Side-chain changes in a nanobody against a core-binding domain

The starting design is a 124-residue nanobody that sits with its CDR2 and CDR3 loops against a core-binding (CB) domain-containing protein from Bacillales. All structures and binding outcomes described here are computed, and none has been measured.

Target sequence: MEFKDYLMKEYNISESSAKDYVGRFNGIINRGLYNGDDKITNTLKETIEKEFPNSKDHYLLTIERYIKYKKEKN

Starting nanobody: QVKLEESGGGLVQAGGSLRLSCAASERLEDNVAVAWFRQAPGAEREFVAVIAIRTGFTYYADSVKGRFTISRDNAKVTVYLQMNNLKREDTAVYFCAVRETPYVNVRPEAYAYWGQGTQVTVSS

This is the structural model for those sequences.
């Protein structure tokens, strides 16, 4: 199950909304901001706030949901 | 300096499988990411897959999701790319590369050390 499909099923959100989460996750990876940690550390929070000051909560939620997705996929 | 050597390339029919290996000249530190890129004739290097060595976190290009699997052998510091259900568009020289940080990245410019490449050719 891909992350997009997981988001739609688990959170009962539209495909358009799920694509936004996927896009934010890809943006995190493209900026080299994620190392696969299974928790959101204070360092990660500070980095996200610096990189995405106007949308930090959306990006942090994206990482949180990705971490849950990976745990359930495994 | 770390040297990387790819192996396992070759000629395979569409729908077939290959397993590529990336052997490092010395044990990779946990604080690295290892990626596979590929380059078809006349094209730029294209991201394929990456693994963060410490966490085992993997990330894939959309074009290879579900078909390719990147993995690591922590004891021998070898990184593998298992390629299943190969297609003609997978034909390329495949390179492994190392980034001296644990944060994965899809851009070739983020990678410090590169192998010489191994040819993969998918026939119809």
């Amino acid at each position: 199950m891909e992350f997009k499909d997981y988001l739609m099923k688990e959170y009962n959100i539209s495909e358009s909304s799920a694509k936004d989460y996927v896009g934010r996750f890809n943006g995190i990876i493209n900026r080299g901001l994620y190392n696969g940690d299974d928790k959101i550390t204070n360092t990660l929070k500070e980095t996200i706030e610096k990189e995405f000051p106007n949308s930090k909560d959306h990006y942090l939620l994206t990482i949180e949901r990705y971490i849950k997705y990976k745990k359930e996929k495994n | 300096q770390v040297k990387l050597e790819e192996s396992g390339g070759g000629l395979v029919q569409a729908g077939g499988s290959l397993r590529l290996s990336c052997a490092a000249s010395e044990r990779l530190e946990d604080n690295v990411a290892v990626a596979w890129f590929r380059q078809a004739p006349g094209a730029e290097r294209e991201f394929v897959a990456v693994i963060a060595i410490r966490t085992g976190f993997t990330y894939y290009a959309d074009s290879v999701k579900g078909r390719f699997t990147i993995s690591r052998d922590n004891a021998k510091v070898t990184v593998y790319l298992q390629m299943n259900n190969l297609k003609r568009e997978d034909t390329a020289v495949y390179f492994c590369a190392v980034r001296e940080t644990p944060y994965v990245n899809v851009r070739p410019e983020a990678y410090a050390y590169w192998g010489q490449g191994t040819q993969v050719t998918v026939s119809s």

Residues are numbered sequentially along each chain, without an antibody numbering scheme. The site comprises a helical stretch of the target carrying Phe25, Asn26, Ile29 and Asn30, the loop from Gly32 to Asp37, and another helix carrying Tyr66.

In CDR2, Phe57 lies against the target's Phe25, Ile29, Tyr34, Asn35, Gly36 and Tyr66, with Tyr59 nearby on the helical stretch. Thr55 hydrogen-bonds to the backbone of target Asn35, and Arg54 forms a salt bridge with target Asp37. In CDR3, Tyr103 lies along the target loop, Val104 touches target Ile29 and makes a backbone-to-backbone hydrogen bond with Tyr34, and Val106 rests on target Asn30.

Each trial changes the parent sequence, meaning the best nanobody so far, and is compared with it.

Trial 1. For predicted binding to the target, methionine in place of Tyr59 in CDR2 is harmful. The tyrosine rests against target Phe25 and Ile29 and hydrogen-bonds to Asn26. Methionine keeps the nonpolar contacts but loses the bond, while the binder's Phe57 leaves Phe25 and Ile29 and gains target Lys70. A flexible chain may fill this patch less well than a flat ring. Tyr59 stays.

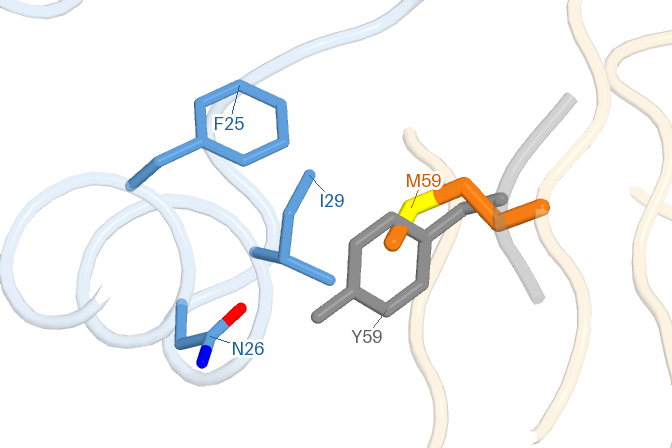
Methionine in place of Tyr59 beside target Phe25, Asn26 and Ile29, with the old side chain gray, the new one orange and target residues blue. Only one of the repeated predictions is pictured each time, with dashes for its possible hydrogen bonds; the text follows the consensus of the predictions, so the two can differ.

Trial 2. Leucine in place of Tyr103 in CDR3 appears inconsequential for computed binding. Both side chains cover the target loop from Gly32 to Asn35, and with leucine the binder's Pro102 and Asn105 also settle against that loop. The tyrosine's ring and hydroxyl therefore seem dispensable. With no advantage, the change is not carried forward.

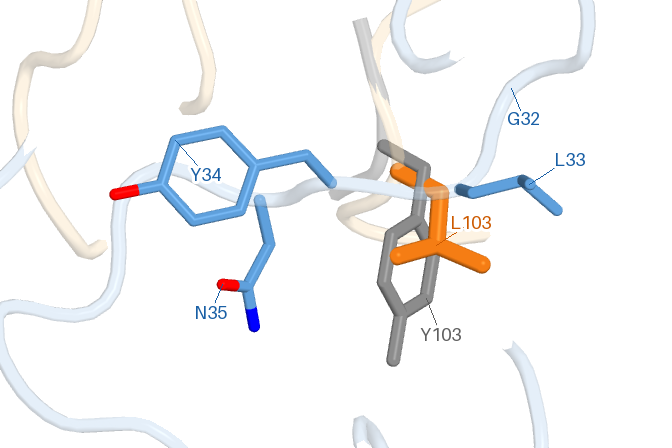
Leucine in place of Tyr103, with target Gly32, Leu33, Tyr34 and Asn35.

Trial 3. With threonine in place of Asn105 in CDR3, predicted binding rises. The asparagine only grazes the target from Ile29 to Gly32, whereas threonine hydrogen-bonds to the backbone of Asn30. The binder's Pro102 also gains contact with target Asn35. Backbone carbonyls near the end of a helix often lack partners, and a short side chain with a hydroxyl is probably well placed to serve one. Thr105 enters the parent sequence.

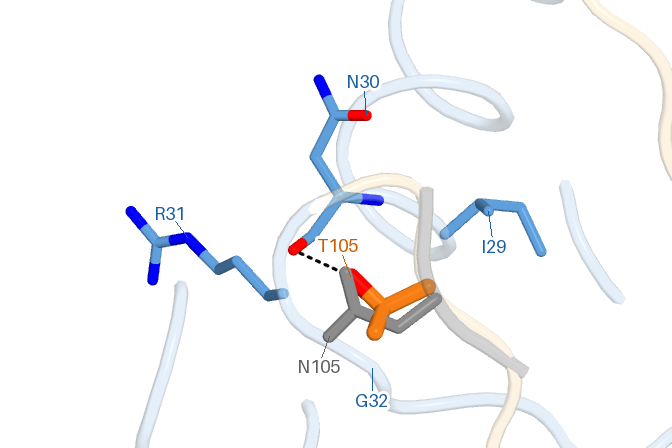
Threonine in place of Asn105, with target Ile29, Asn30, Arg31 and Gly32.

Trial 4. Introducing arginine in place of Phe57, isoleucine in place of Val106 and phenylalanine in place of Arg107 greatly decreases the expected affinity. In the parent, Phe57 spans both target helices and the loop, now reaching Lys70 too. Val106 touches target Asn30, and Arg107 hydrogen-bonds to that residue's backbone. The variant cannot be placed reliably, so its contacts are unknown. A charge in the largely nonpolar seat of Phe57 is a plausible cause, but the changes cannot be separated. All are discarded.

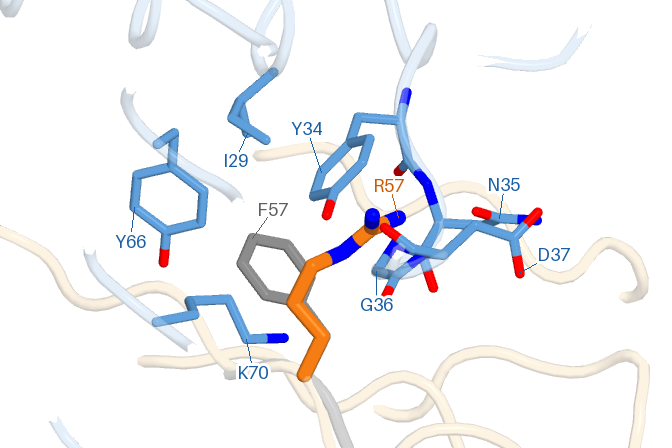
Arginine in place of Phe57, laid onto the parent's pose, with target Ile29, Tyr34 to Asp37, Tyr66 and Lys70.

Trial 5. Serine in place of Arg99 in CDR3 compromises modelled affinity for the target. The arginine merely brushes target Gly32, and serine makes no lasting contact. The binder's Pro102 also loses touch with target Asn35. Such marginal contacts hardly explain the decline, though the arginine may help shape CDR3. Arg99 is retained.

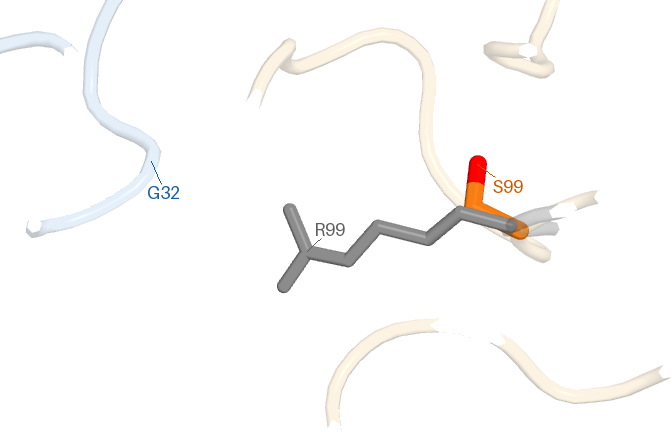
Serine in place of Arg99, with target Gly32.

Trial 6. This trial combines leucine in place of Phe57, glutamate in place of Thr105 and serine in place of Arg107, and the prediction is sharply reduced binding. No dependable pose emerges. The changes remove the broad ring of Phe57 and replace both residues that hydrogen-bond to the backbone of target Asn30. Glutamate cannot ordinarily donate such a bond, and serine has far less reach than arginine. Any of these could contribute, and the parent sequence stands.

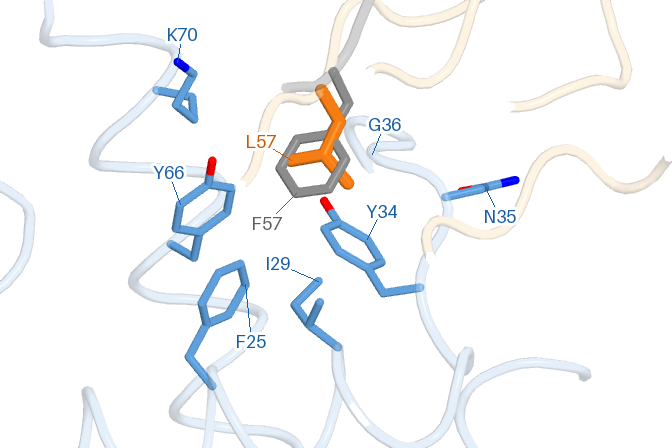
Leucine in place of Phe57, with target Phe25, Ile29, Tyr34 to Gly36, Tyr66 and Lys70.

Trial 7. For predicted binding, the combination of threonine in place of Arg54, tyrosine in place of Thr55 and tryptophan in place of Phe57 is very harmful. Thr54 has no stable contact, so the salt bridge to target Asp37 disappears. Tyr55 lies along target Asn35 to Asp37 but lacks the threonine's bond to the Asn35 backbone. Trp57 keeps the phenylalanine's partners and adds a hydrogen bond to target Tyr66, while the binder's Tyr103 loses target Gly32. The lost polar bonds or the added bulk may be responsible. None of the changes is kept.

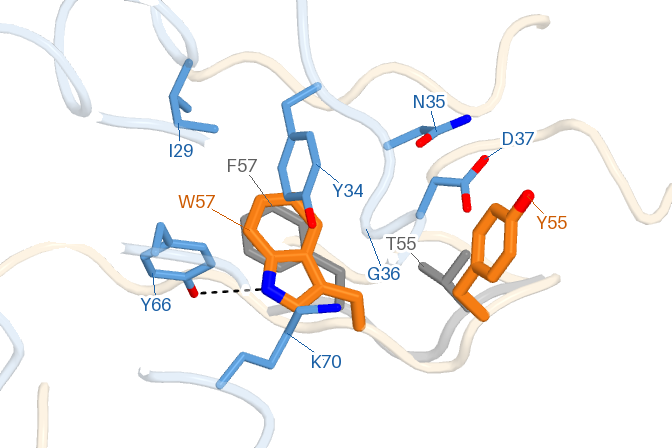
Tryptophan in place of Phe57 and tyrosine in place of Thr55, with target Ile29, Tyr34 to Asp37, Tyr66 and Lys70.

Trial 8. Tyrosine in place of Thr58 in CDR2 appears detrimental to computed binding. The threonine skims target Tyr66, and the tyrosine only skims target Lys73. These faint contacts do not account for the result, and Thr58 remains.

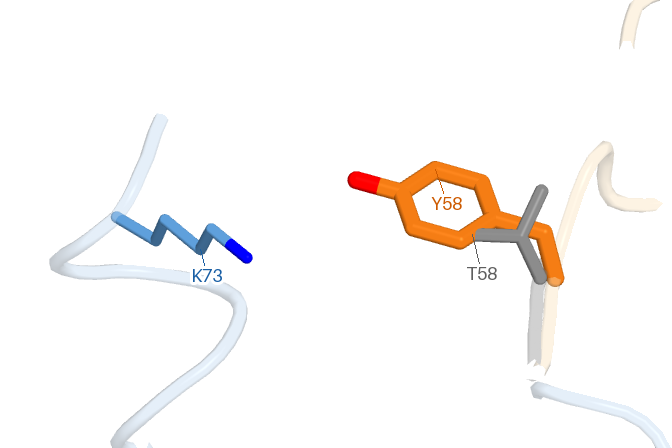
Tyrosine in place of Thr58, with target Lys73.

Trial 9. With phenylalanine in place of Arg99, predicted binding falls. The light touch on target Gly32 vanishes, and the binder's Pro102 again parts from target Asn35. Since a small polar residue and a large aromatic one both fare worse, the arginine's charge or reach may support the loop in a way its target contacts do not show. It stays.

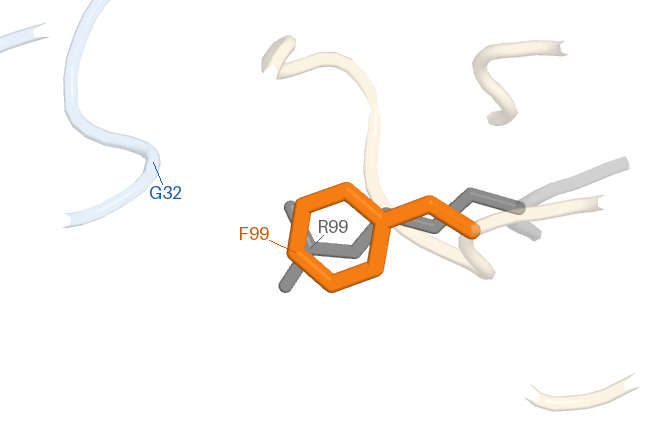
Phenylalanine in place of Arg99, with target Gly32.

Trial 10. Introducing lysine in place of Tyr103 decreases the modelled affinity. Lysine still meets target Gly32, Leu33 and Tyr34, but it loses Asn35, which both tyrosine and leucine reach. This stretch seems to prefer an uncharged side chain with a broader nonpolar surface. The parent sequence is unchanged.

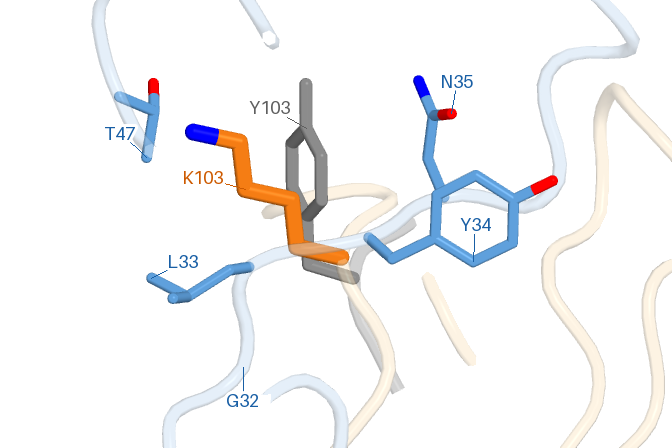
Lysine in place of Tyr103, with target Gly32 to Asn35 and Thr47.

Trial 11. Glycine in place of Pro102 in CDR3 boosts the expected affinity. Proline rests against target Asn35, whereas glycine only approaches Tyr34 and Asn35, so added contact is not the explanation. Proline restricts the backbone and glycine frees it, which may let the neighboring residues sit more comfortably on the target. Gly102 is carried forward.

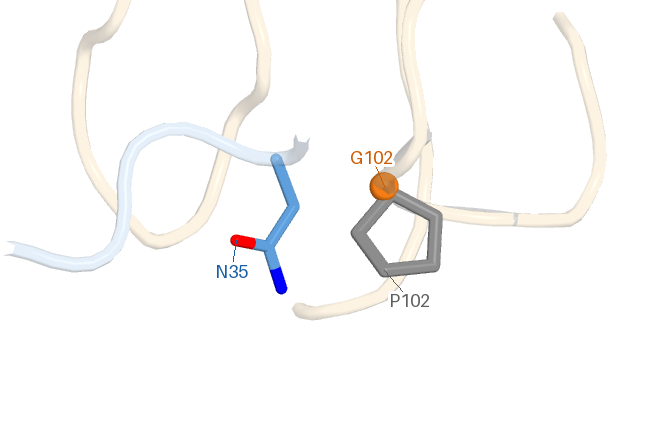
Glycine in place of Pro102, with target Asn35.

Trial 12. Histidine in place of Phe57, glutamate in place of Tyr103 and leucine in place of Arg107 are tried together, and the prediction is much reduced binding. The variant has no trustworthy placement. In the parent, the two rings cover target Phe25, Ile29, Tyr66 and the loop between them, while Arg107 touches target Asn30 and bonds to its backbone. The changes make both ring positions more polar and remove a hydrogen-bond donor, but their separate effects are unknown. They are dropped.

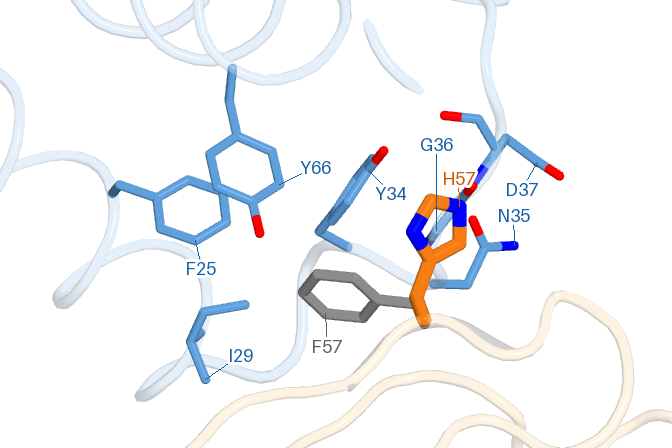
Histidine in place of Phe57, laid onto the parent's pose, with target Phe25, Ile29, Tyr34 to Asp37 and Tyr66.

Trial 13. For computed binding, the set of tryptophan in place of Phe57, glutamine in place of Thr58 and tyrosine in place of Val104 is severely harmful. Again the pose is too uncertain to describe. In the parent, Thr58 is peripheral, but Phe57 and Val104 both meet target Ile29 and Tyr34. Enlarging both could crowd this spot and disturb the backbone bond from Val104 to Tyr34, although no single change can be blamed. The parent sequence stands.

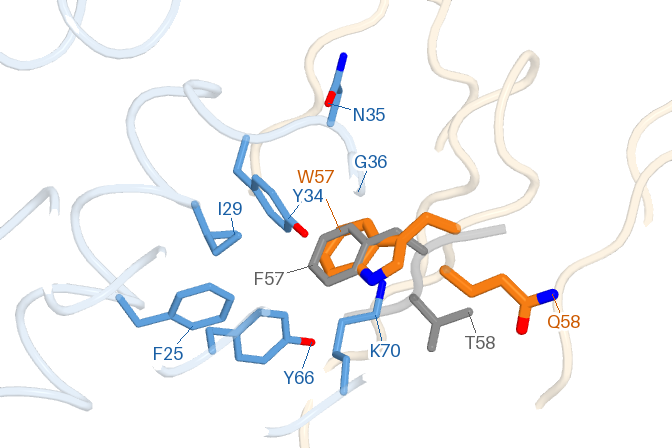
Tryptophan in place of Phe57 and glutamine in place of Thr58, with target Phe25, Ile29, Tyr34 to Gly36, Tyr66 and Lys70.

Trial 14. Together, glutamine in place of Thr55, tryptophan in place of Tyr59 and leucine in place of Tyr103 appear beneficial to predicted binding. Gln55 gives up the bond to the backbone of target Asn35, stays against Asn35 and Gly36, and hydrogen-bonds to Asp37, which loses its salt bridge with the binder's Arg54. Trp59 lacks the bond to target Asn26 but extends from Phe25 and Ile29 to Tyr66, as suits a larger ring. Leu103 covers target Leu33 to Asn35, though not Gly32, and the binder's Phe57 regains target Lys70. Leucine alone was neutral in an earlier parent, which points toward the CDR2 changes without isolating either. All three enter the parent sequence.

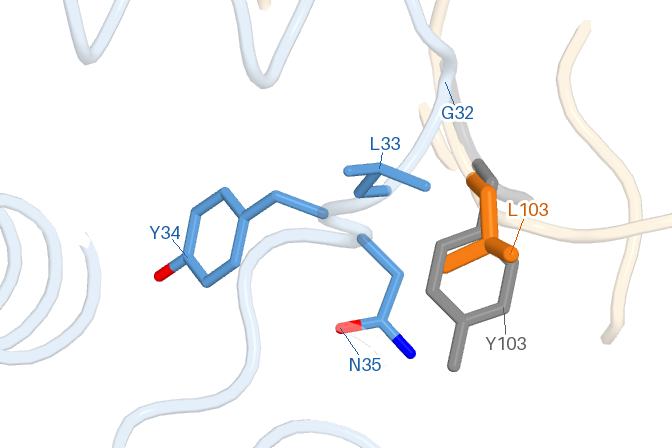
Leucine in place of Tyr103, with target Gly32, Leu33, Tyr34 and Asn35.

Trial 15. With valine in place of Thr105, modelled binding falls steeply. In this parent, the threonine hydrogen-bonds to the backbone of both target Ile29 and Asn30, whereas valine simply leans on Gly32. The two side chains have nearly the same shape, with a methyl replacing the hydroxyl, so the comparison strongly suggests that the hydroxyl supplies the benefit. Thr105 stays.

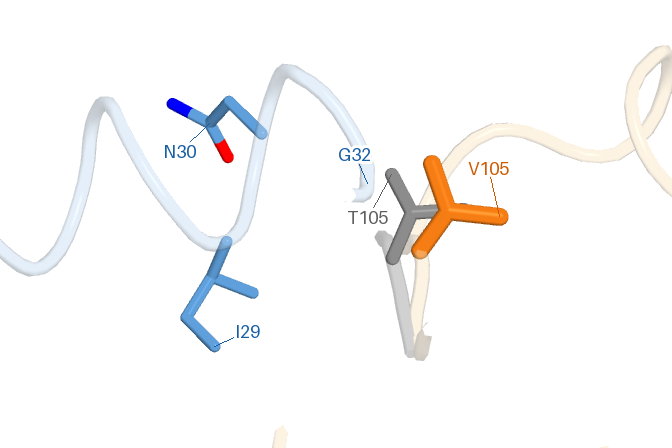
Valine in place of Thr105, with target Ile29, Asn30 and Gly32.

Trial 16. Introducing tyrosine in place of Trp59, proline in place of Gly102 and asparagine in place of Thr105 greatly decreases the predicted affinity. Each restores a starting residue. Tyr59 recovers its bond to target Asn26 but loses Tyr66, Pro102 returns to target Asn35, and Asn105 touches target Gly32 without the threonine's backbone bonds. The binder also loses the bonds from Gln55 to target Asp37 and from Arg107 to the Asn30 backbone. The outcome agrees with the earlier gains at positions 102 and 105, though the loss cannot be apportioned. The reversions are discarded.

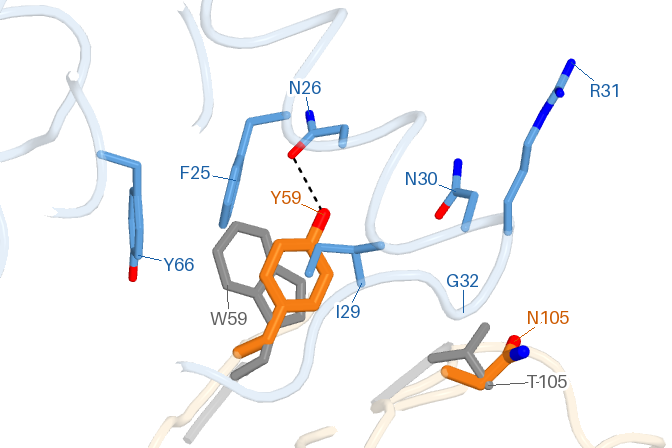
Tyrosine in place of Trp59 and asparagine in place of Thr105, with target Phe25, Asn26, Ile29 to Gly32 and Tyr66.

The best design overall is the one from trial 14, carrying Gln55, Trp59, Gly102, Leu103 and Thr105. It is predicted to bind far better than the starting nanobody, and its interface is modelled with confidence.

Final nanobody: QVKLEESGGGLVQAGGSLRLSCAASERLEDNVAVAWFRQAPGAEREFVAVIAIRQGFTWYADSVKGRFTISRDNAKVTVYLQMNNLKREDTAVYFCAVRETGLVTVRPEAYAYWGQGTQVTVSS

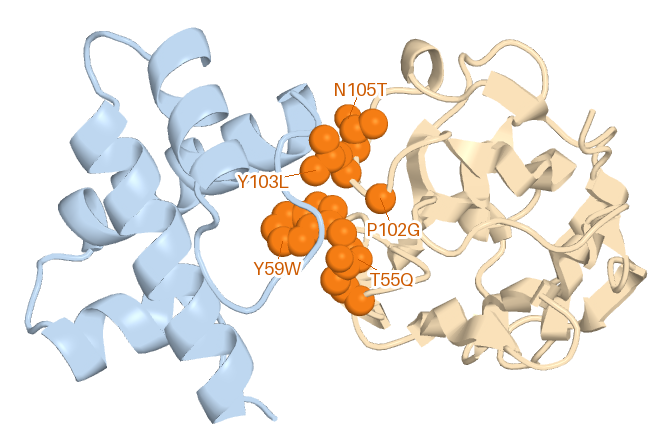
The whole final complex, with the target pale blue, the binder pale orange and side chains that differ from the start shown as orange spheres.

Against this target, the predictions favor aromatic rings in CDR2 over the surface formed by target Phe25, Ile29 and Tyr66. The best design uses phenylalanine at binder position 57 and tryptophan at 59, with glutamine at 55 reaching target Asp37. Every variant replacing Phe57 fares much worse, though always alongside other changes.

In CDR3, they favor glycine at 102, an uncharged leucine or tyrosine at 103 along the target loop, and, most clearly, threonine at 105, whose hydroxyl meets the backbone of target Ile29 and Asn30. Val104, Val106 and Arg107 complete the interface at target Ile29, Asn30 and Tyr34, although none is tested alone. The predictions argue against methionine at 59, tyrosine at 58, lysine at 103 and valine or asparagine at 105, and against exchanging Arg99 for serine or phenylalanine, even though it scarcely meets the target.